An exposed β-strand poses a mixed chemical problem for a binder: its backbone offers hydrogen bonds of fixed geometry, while its side chains set nonpolar surface beside polar and charged groups. The site considered here, on a bacterial dinitrogenase iron-molybdenum cofactor biosynthesis domain-containing protein, combined such a strand with the neighbouring sheet and the end of a helix.

Target sequence: MKIAVPLFGDRVSPHFGASSRILVIEALEGRMIHRGILHTGRGDGWQLARHLAALEIDVLVCNGIQRKHKEWLRHRGIEVLDNRRGAAEDLVTAFIISGR

Starting minibinder, 65 residues: MKLKYRVTIELNDDGDFDIFIEVRKNGKLIAELEKKNFEPSEDMLEEIESFLNFAKYLLRVFEEQ

Structure prediction before any mutation:
């Protein structure tokens, strides 16, 4: 399972398309196996969405996201968990444990 | 034009290894990875290979045509 979080510092970015760094976590059997941060640089929500599709991300954890980007991602089999705030790694850890 | 990987391995206070990878393209940081509390074992090389494969996986976003 691949989980992505757009970052602002070490927290979830307030806006999906504004982030220049993406936390990517590989989880297996309820455990975090690998983690890394991509520095994608300045872009927009479509560029970020294409990166997530290219990475075959299973779950996006984010805060604000425009409906058009959320629908595009969902159509490609990416689950979108939006309106999430706080430390990005804590949110992923909670999701891996509880599915929420 | 050329990717530069910097791999740092540190012995932590618990007697385990922390492994860090930084990837740069033309001097610009494009990815950073970490694997903490890696215990040296008979499977050590397989775990390092798995981690390097994850780094390669992340870099596919930069392989646009």
């Amino acid at each position: 399972m691949k989980i992505a979080v757009p970052l602002f510092g070490d927290r979830v970015s307030p806006h999906f398309g504004a982030s220049s760094r993406i936390l990517v976590i590989e989880a297996l059997e309820g455990r975090m196996i690998h983690r890394g941060i991509l520095h994608t640089g300045r872009g927009d929500g479509w560029q970020l969405a294409r990166h997530l599709a290219a990475l075959e991300i299973d779950v996006l954890v984010c805060n604000g996201i425009q409906r058009k980007h959320k629908e595009w991602l969902r159509h490609r089999g990416i689950e979108v968990l939006d309106n999430r705030r706080g430390a990005a790694e804590d949110l992923v850890t909670a999701f891996i444990i509880s599915g929420r | 034009m050329k990717l530069k990987y910097r791999v740092t391995i540190e012995l932590n206070d618990d007697g385990d290894f922390d492994i860090f990878i930084e990837v740069r393209k033309n001097g610009k940081l494009i990815a950073e990875l970490e694997k903490k509390n890696f215990e040296p074992s008979e499977d050590m090389l397989e775990e390092i290979e798995s981690f390097l494969n994850f780094a390669k996986y992340l870099l596919r976003v930069f392989e646009e045509q």

In the starting model, the binder's third strand paired with the target strand running from I33 to H39, and its helix lay across the adjoining surface. All structures and effects described here came from computation, not experiment.

## Variant 1: E34S

Binder E34, in the third strand, lay against target R35 and formed a salt bridge with it. Substitution by serine was predicted to be tolerated, without gain, and the starting design was retained. Serine hydrogen-bonded to R35, suggesting that a neutral polar partner could stand in for the charge pair.

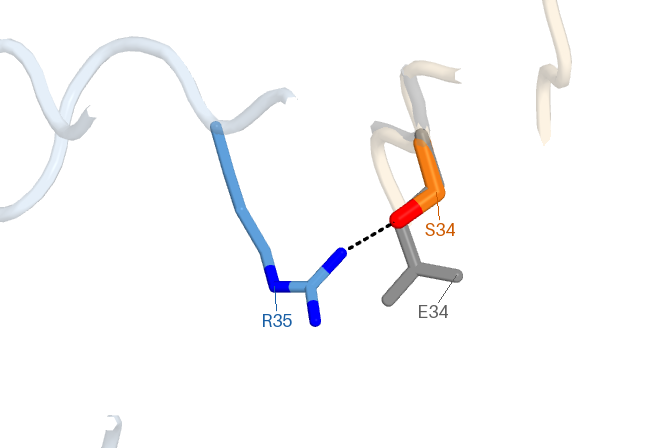
E34S beside target R35, with the old side chain in gray, the new one in orange and the target residue in blue. The close-ups each come from a single predicted structure, whose polar contacts are dashed; the discussion ignores those that don't recur across predictions.

## Variant 2: I30V

Valine replaced binder I30, a strand residue whose backbone hydrogen-bonded to that of target H39. Computed binding hardly moved, and the substitution was not kept. The bond persisted, as expected of an interaction that does not involve the side chain.

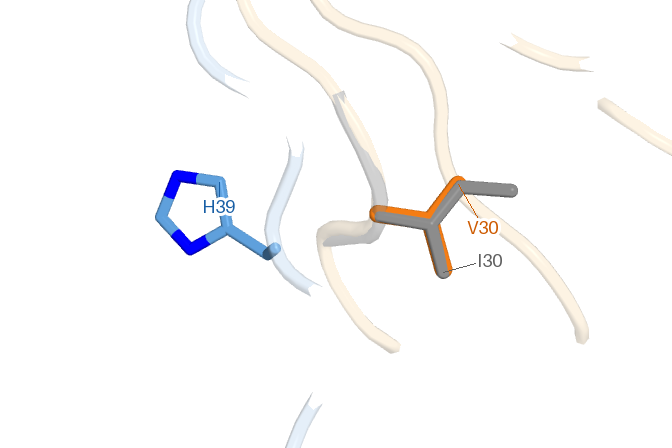
I30V shown with target H39.

## Variant 3: L29A

The neighbouring binder residue, L29, rested against target H39 and was shortened to alanine. This was predicted to be tolerated but was not adopted. Alanine scarcely reached H39, and several other contacts shifted, with binder K35 moving from target I33 to H34 and binder Y57 gaining a hydrogen bond to target E56. Either the leucine contributed little or the rearrangement compensated for it.

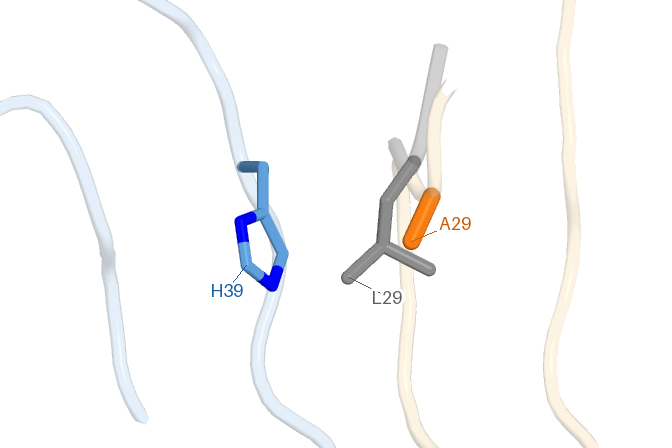
L29A shown with target H39.

## Variant 4: E32V

Binder E32 paired with the backbone of target I37, lay against I37 and H39, and hydrogen-bonded to H39. With valine in its place, computed binding went down. Only the backbone bond survived. Although valine generally suits strands, it probably lacked the reach and polarity needed to engage the histidine.

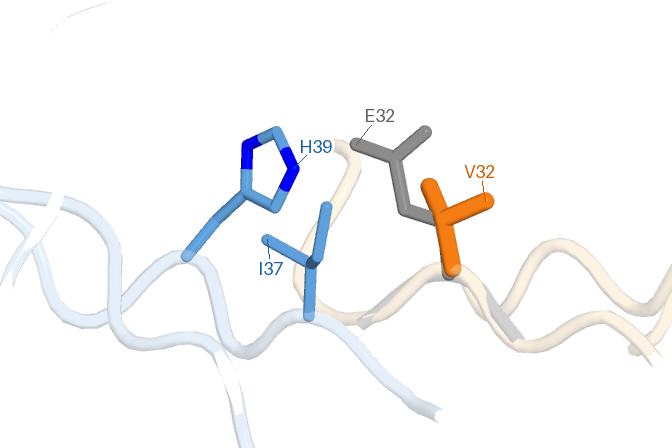
E32V beside target I37 and H39.

## Variant 5: K35L

Further along the strand, leucine replaced binder K35, which donated a hydrogen bond to the backbone of target I33. The substitution was predicted to be damaging. Leucine made no persistent contact with the target, plausibly because a hydrocarbon side chain had little to offer a backbone carbonyl.

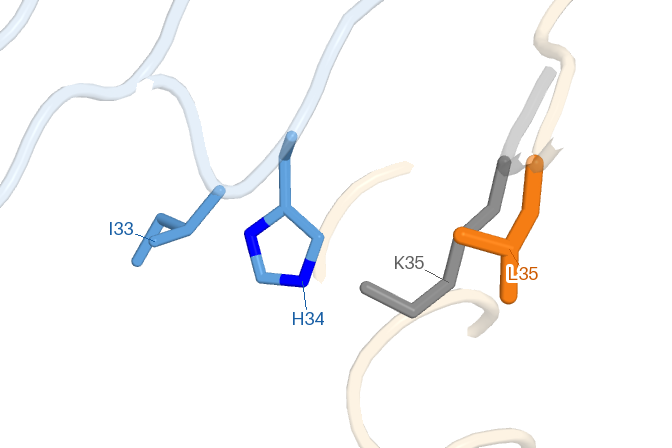
K35L beside target I33 and H34.

## Variant 6: E32K

Lysine reversed the charge of binder E32, the partner of target I37 and H39. Computed binding went down sharply. As with valine, only the backbone bond to I37 remained, but binder V61 and F62 also lost contact with target L38. Positive charge may have been unfavorable near H39, with a disturbance that spread to the binder helix.

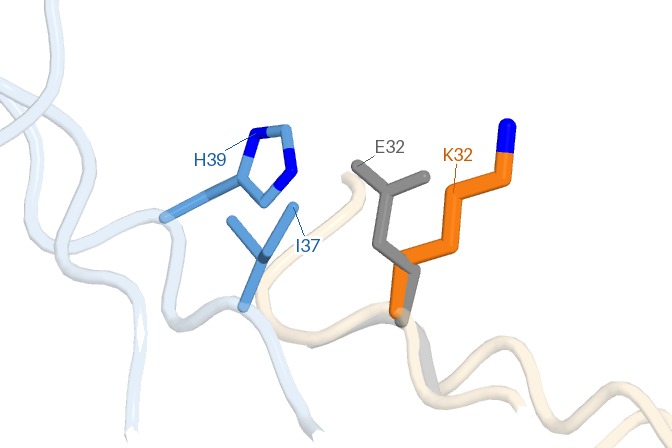
E32K beside target I37 and H39.

## Variant 7: F54I

In the binder helix, F54 spanned target V24, E26, H34 and R35. Exchanging it for isoleucine was predicted to be severely damaging. The complex could no longer be modelled reliably, so new contacts could not be assigned. The broad aromatic ring probably covered this part of the sheet in a way that a smaller, β-branched side chain could not.

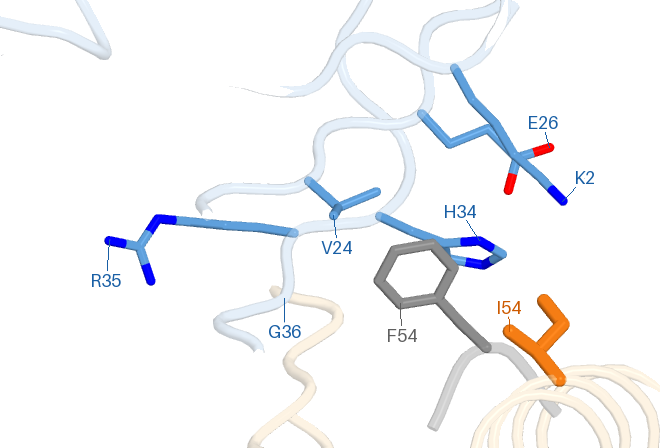
F54I among target K2, V24, E26, H34, R35 and G36.

## Variant 8: K35A

Binder K35, the hydrogen-bond donor to the backbone of target I33, was trimmed to alanine. Computed binding went down. Like leucine, alanine found no lasting contact. The similar outcomes with large and small nonpolar residues pointed to loss of the lysine's amino group as the likely cause.

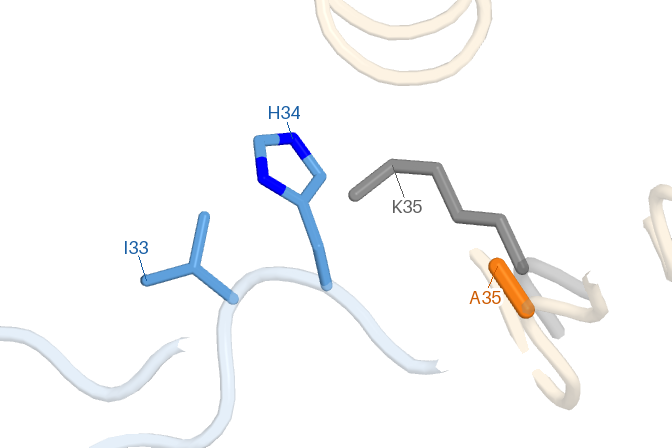
K35A beside target I33 and H34.

## Variant 9: L58H

Histidine was introduced at binder L58, a helix residue seated on target V24, G36 and L38. The predicted damage was large. Histidine touched V24 and L55 but left G36 and L38, and binder S50 lost its hydrogen bond to target H34. A polar ring was presumably a poor match for this nonpolar patch, where it would shed water without gaining a hydrogen-bond partner.

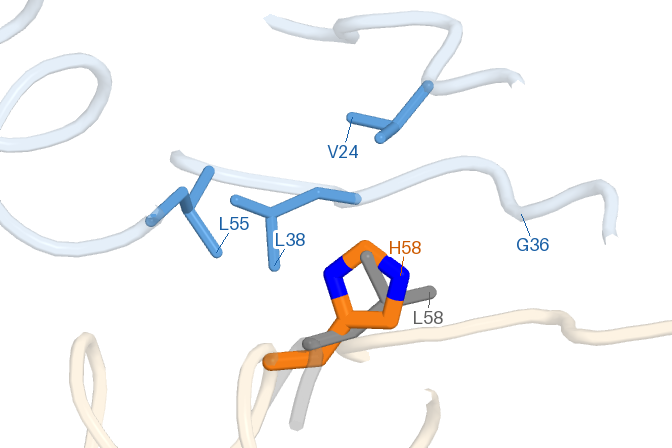
L58H among target V24, G36, L38 and L55.

## Variant 10: L58M

The same leucine, in contact with target V24, G36 and L38, was next changed to methionine. This was predicted to be tolerated, leaving the starting sequence as the best design so far. Methionine preserved those contacts and also reached target I37. Together with the histidine result, this suggested that nonpolar character mattered more here than exact shape.

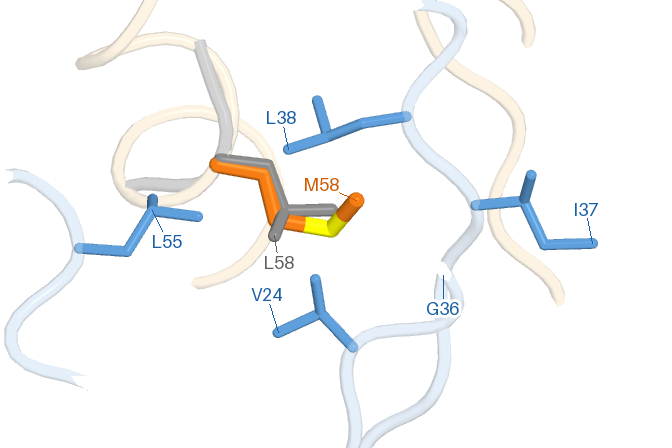
L58M among target V24, G36, I37, L38 and L55.

## Variant 11: F51T

Binder F51, in the helix, leaned on target H34 and was replaced by threonine. Computed binding went up, and this variant became the best design so far. Threonine only grazed H34. In addition, binder K35 lost its bond to target I33, and binder L58 its contact with target L38. These losses did not explain the gain, although removing a bulky ring may have let the helix settle more comfortably.

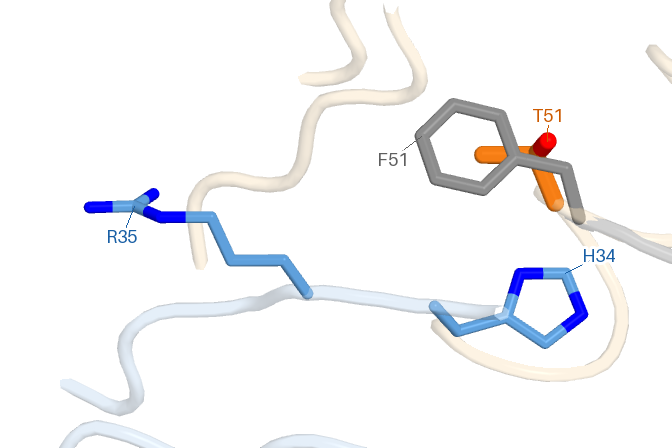
F51T beside target H34 and R35.

## Variant 12: T51M

The newly introduced binder T51, in marginal contact with target H34, was changed to methionine. The substitution was predicted to be advantageous and was carried forward in the best design so far. Methionine also made little contact with H34, while binder L58 regained target L38 and binder L33 drew away from target G36. The benefit may have been indirect, with a flexible side chain fitting better than rigid phenylalanine and favoring a helix more than threonine.

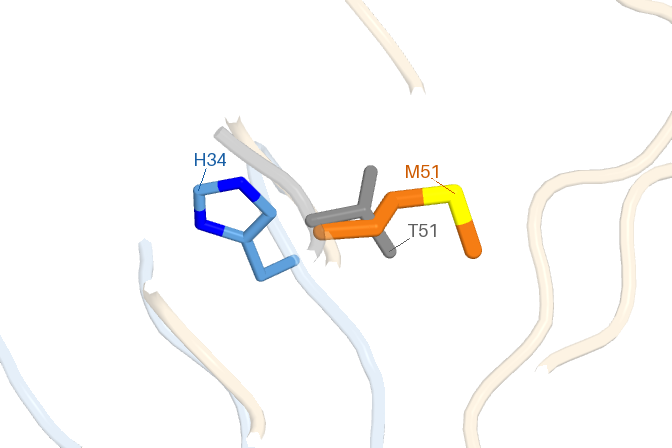
T51M shown with target H34.

## Variant 13: I30V

With M51 in place, valine again replaced binder I30, whose backbone paired with target H39. Computed binding was essentially unchanged, and isoleucine stayed. The backbone bond held, although binder L58 lost contact with target L38. As before, the main chain appeared to supply this position's contribution.

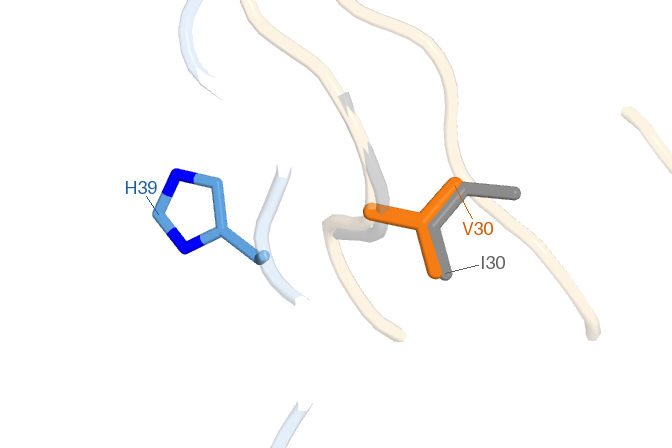
I30V in the M51 design, shown with target H39.

## Variant 14: A31V

Binder A31, a strand residue that only brushed target I37, L38 and H39, was enlarged to valine. The change was predicted to be tolerated and was not retained. Valine remained just as peripheral, though binder L58 gained contact with target L55. The added methyl groups apparently found little target surface to cover.

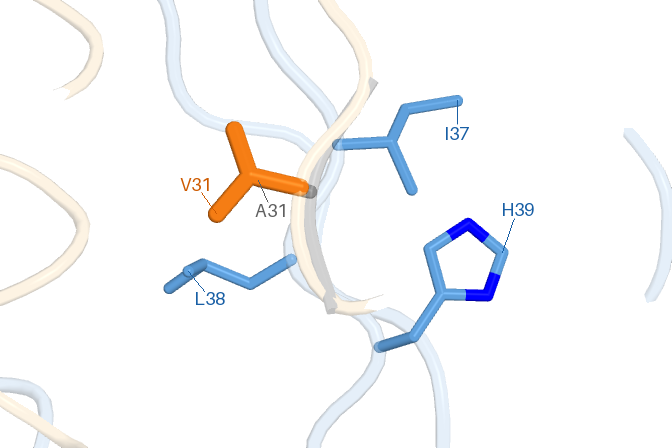
A31V beside target I37, L38 and H39.

## Variant 15: E34S

In the best design so far, binder E34 met target R35 through a backbone hydrogen bond as well as packing and a salt bridge. Serine again left computed binding about level, and glutamate was kept. The serine maintained the backbone pairing and made a further hydrogen bond to R35, supporting the inference that the salt bridge was replaceable.

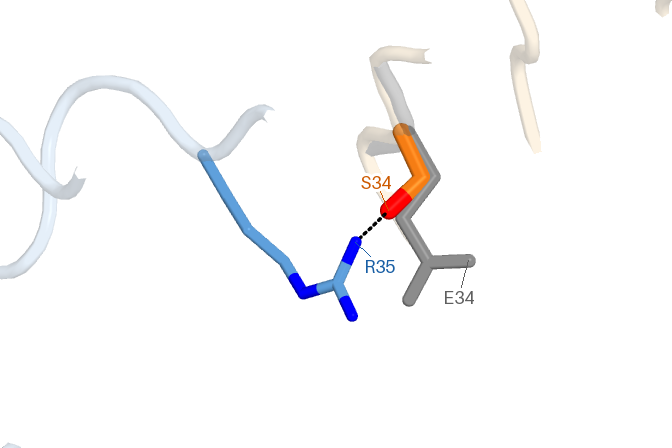
E34S in the M51 design, shown with target R35.

## Variant 16: L33V

Valine replaced binder L33, a strand residue in only slight contact with target R35 and G36. The substitution was predicted to be tolerated but was not adopted. Valine touched the same residues just as lightly, while binder E32, F54 and L58 lost packing against target I37, E26 and L38, respectively. Small shifts of this kind could apparently be absorbed.

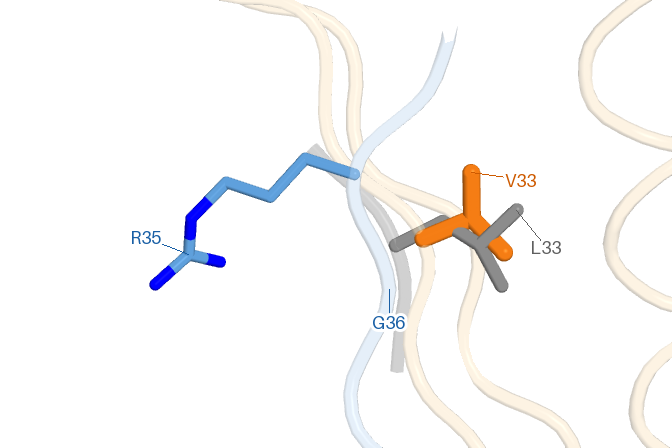
L33V beside target R35 and G36.

## The resulting design and the preferences of the site

The best design overall was variant 12, which differed from the start only by F51M, reached by way of threonine. Its computed binding was far above that of the starting design, and its interface was modelled with confidence.

Final sequence: MKLKYRVTIELNDDGDFDIFIEVRKNGKLIAELEKKNFEPSEDMLEEIESMLNFAKYLLRVFEEQ

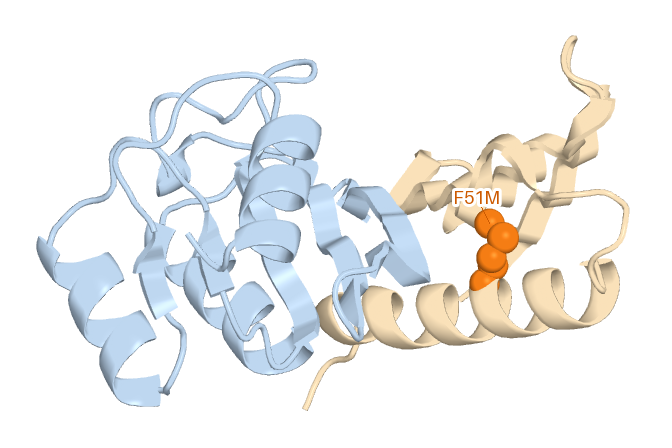
The final complex, with the target in pale blue, the binder in pale orange and the F51M side chain as orange spheres.

The predictions favored a binder strand paired through the backbones of positions 30, 32 and 34 with target H39, I37 and R35. Glutamate at 32, able to hydrogen-bond to H39, was preferred to valine and especially to lysine. Lysine at 35 was preferred to nonpolar replacements in the starting design, although its contact was absent from the final model. Binder positions 29, 30, 31, 33 and 34 accepted the substitutions tried.

On the binder helix, the predictions favored an aromatic ring at 54, over target V24, E26 and H34, and leucine or methionine at 58, over target V24, G36 and L38. At binder position 51, methionine did best despite little direct contact. Binder S50, Y57, R60, V61 and F62 completed the modelled interface but were never varied. The changes most clearly disfavored were positive charge at 32, loss of the ring at 54 and a polar ring at 58.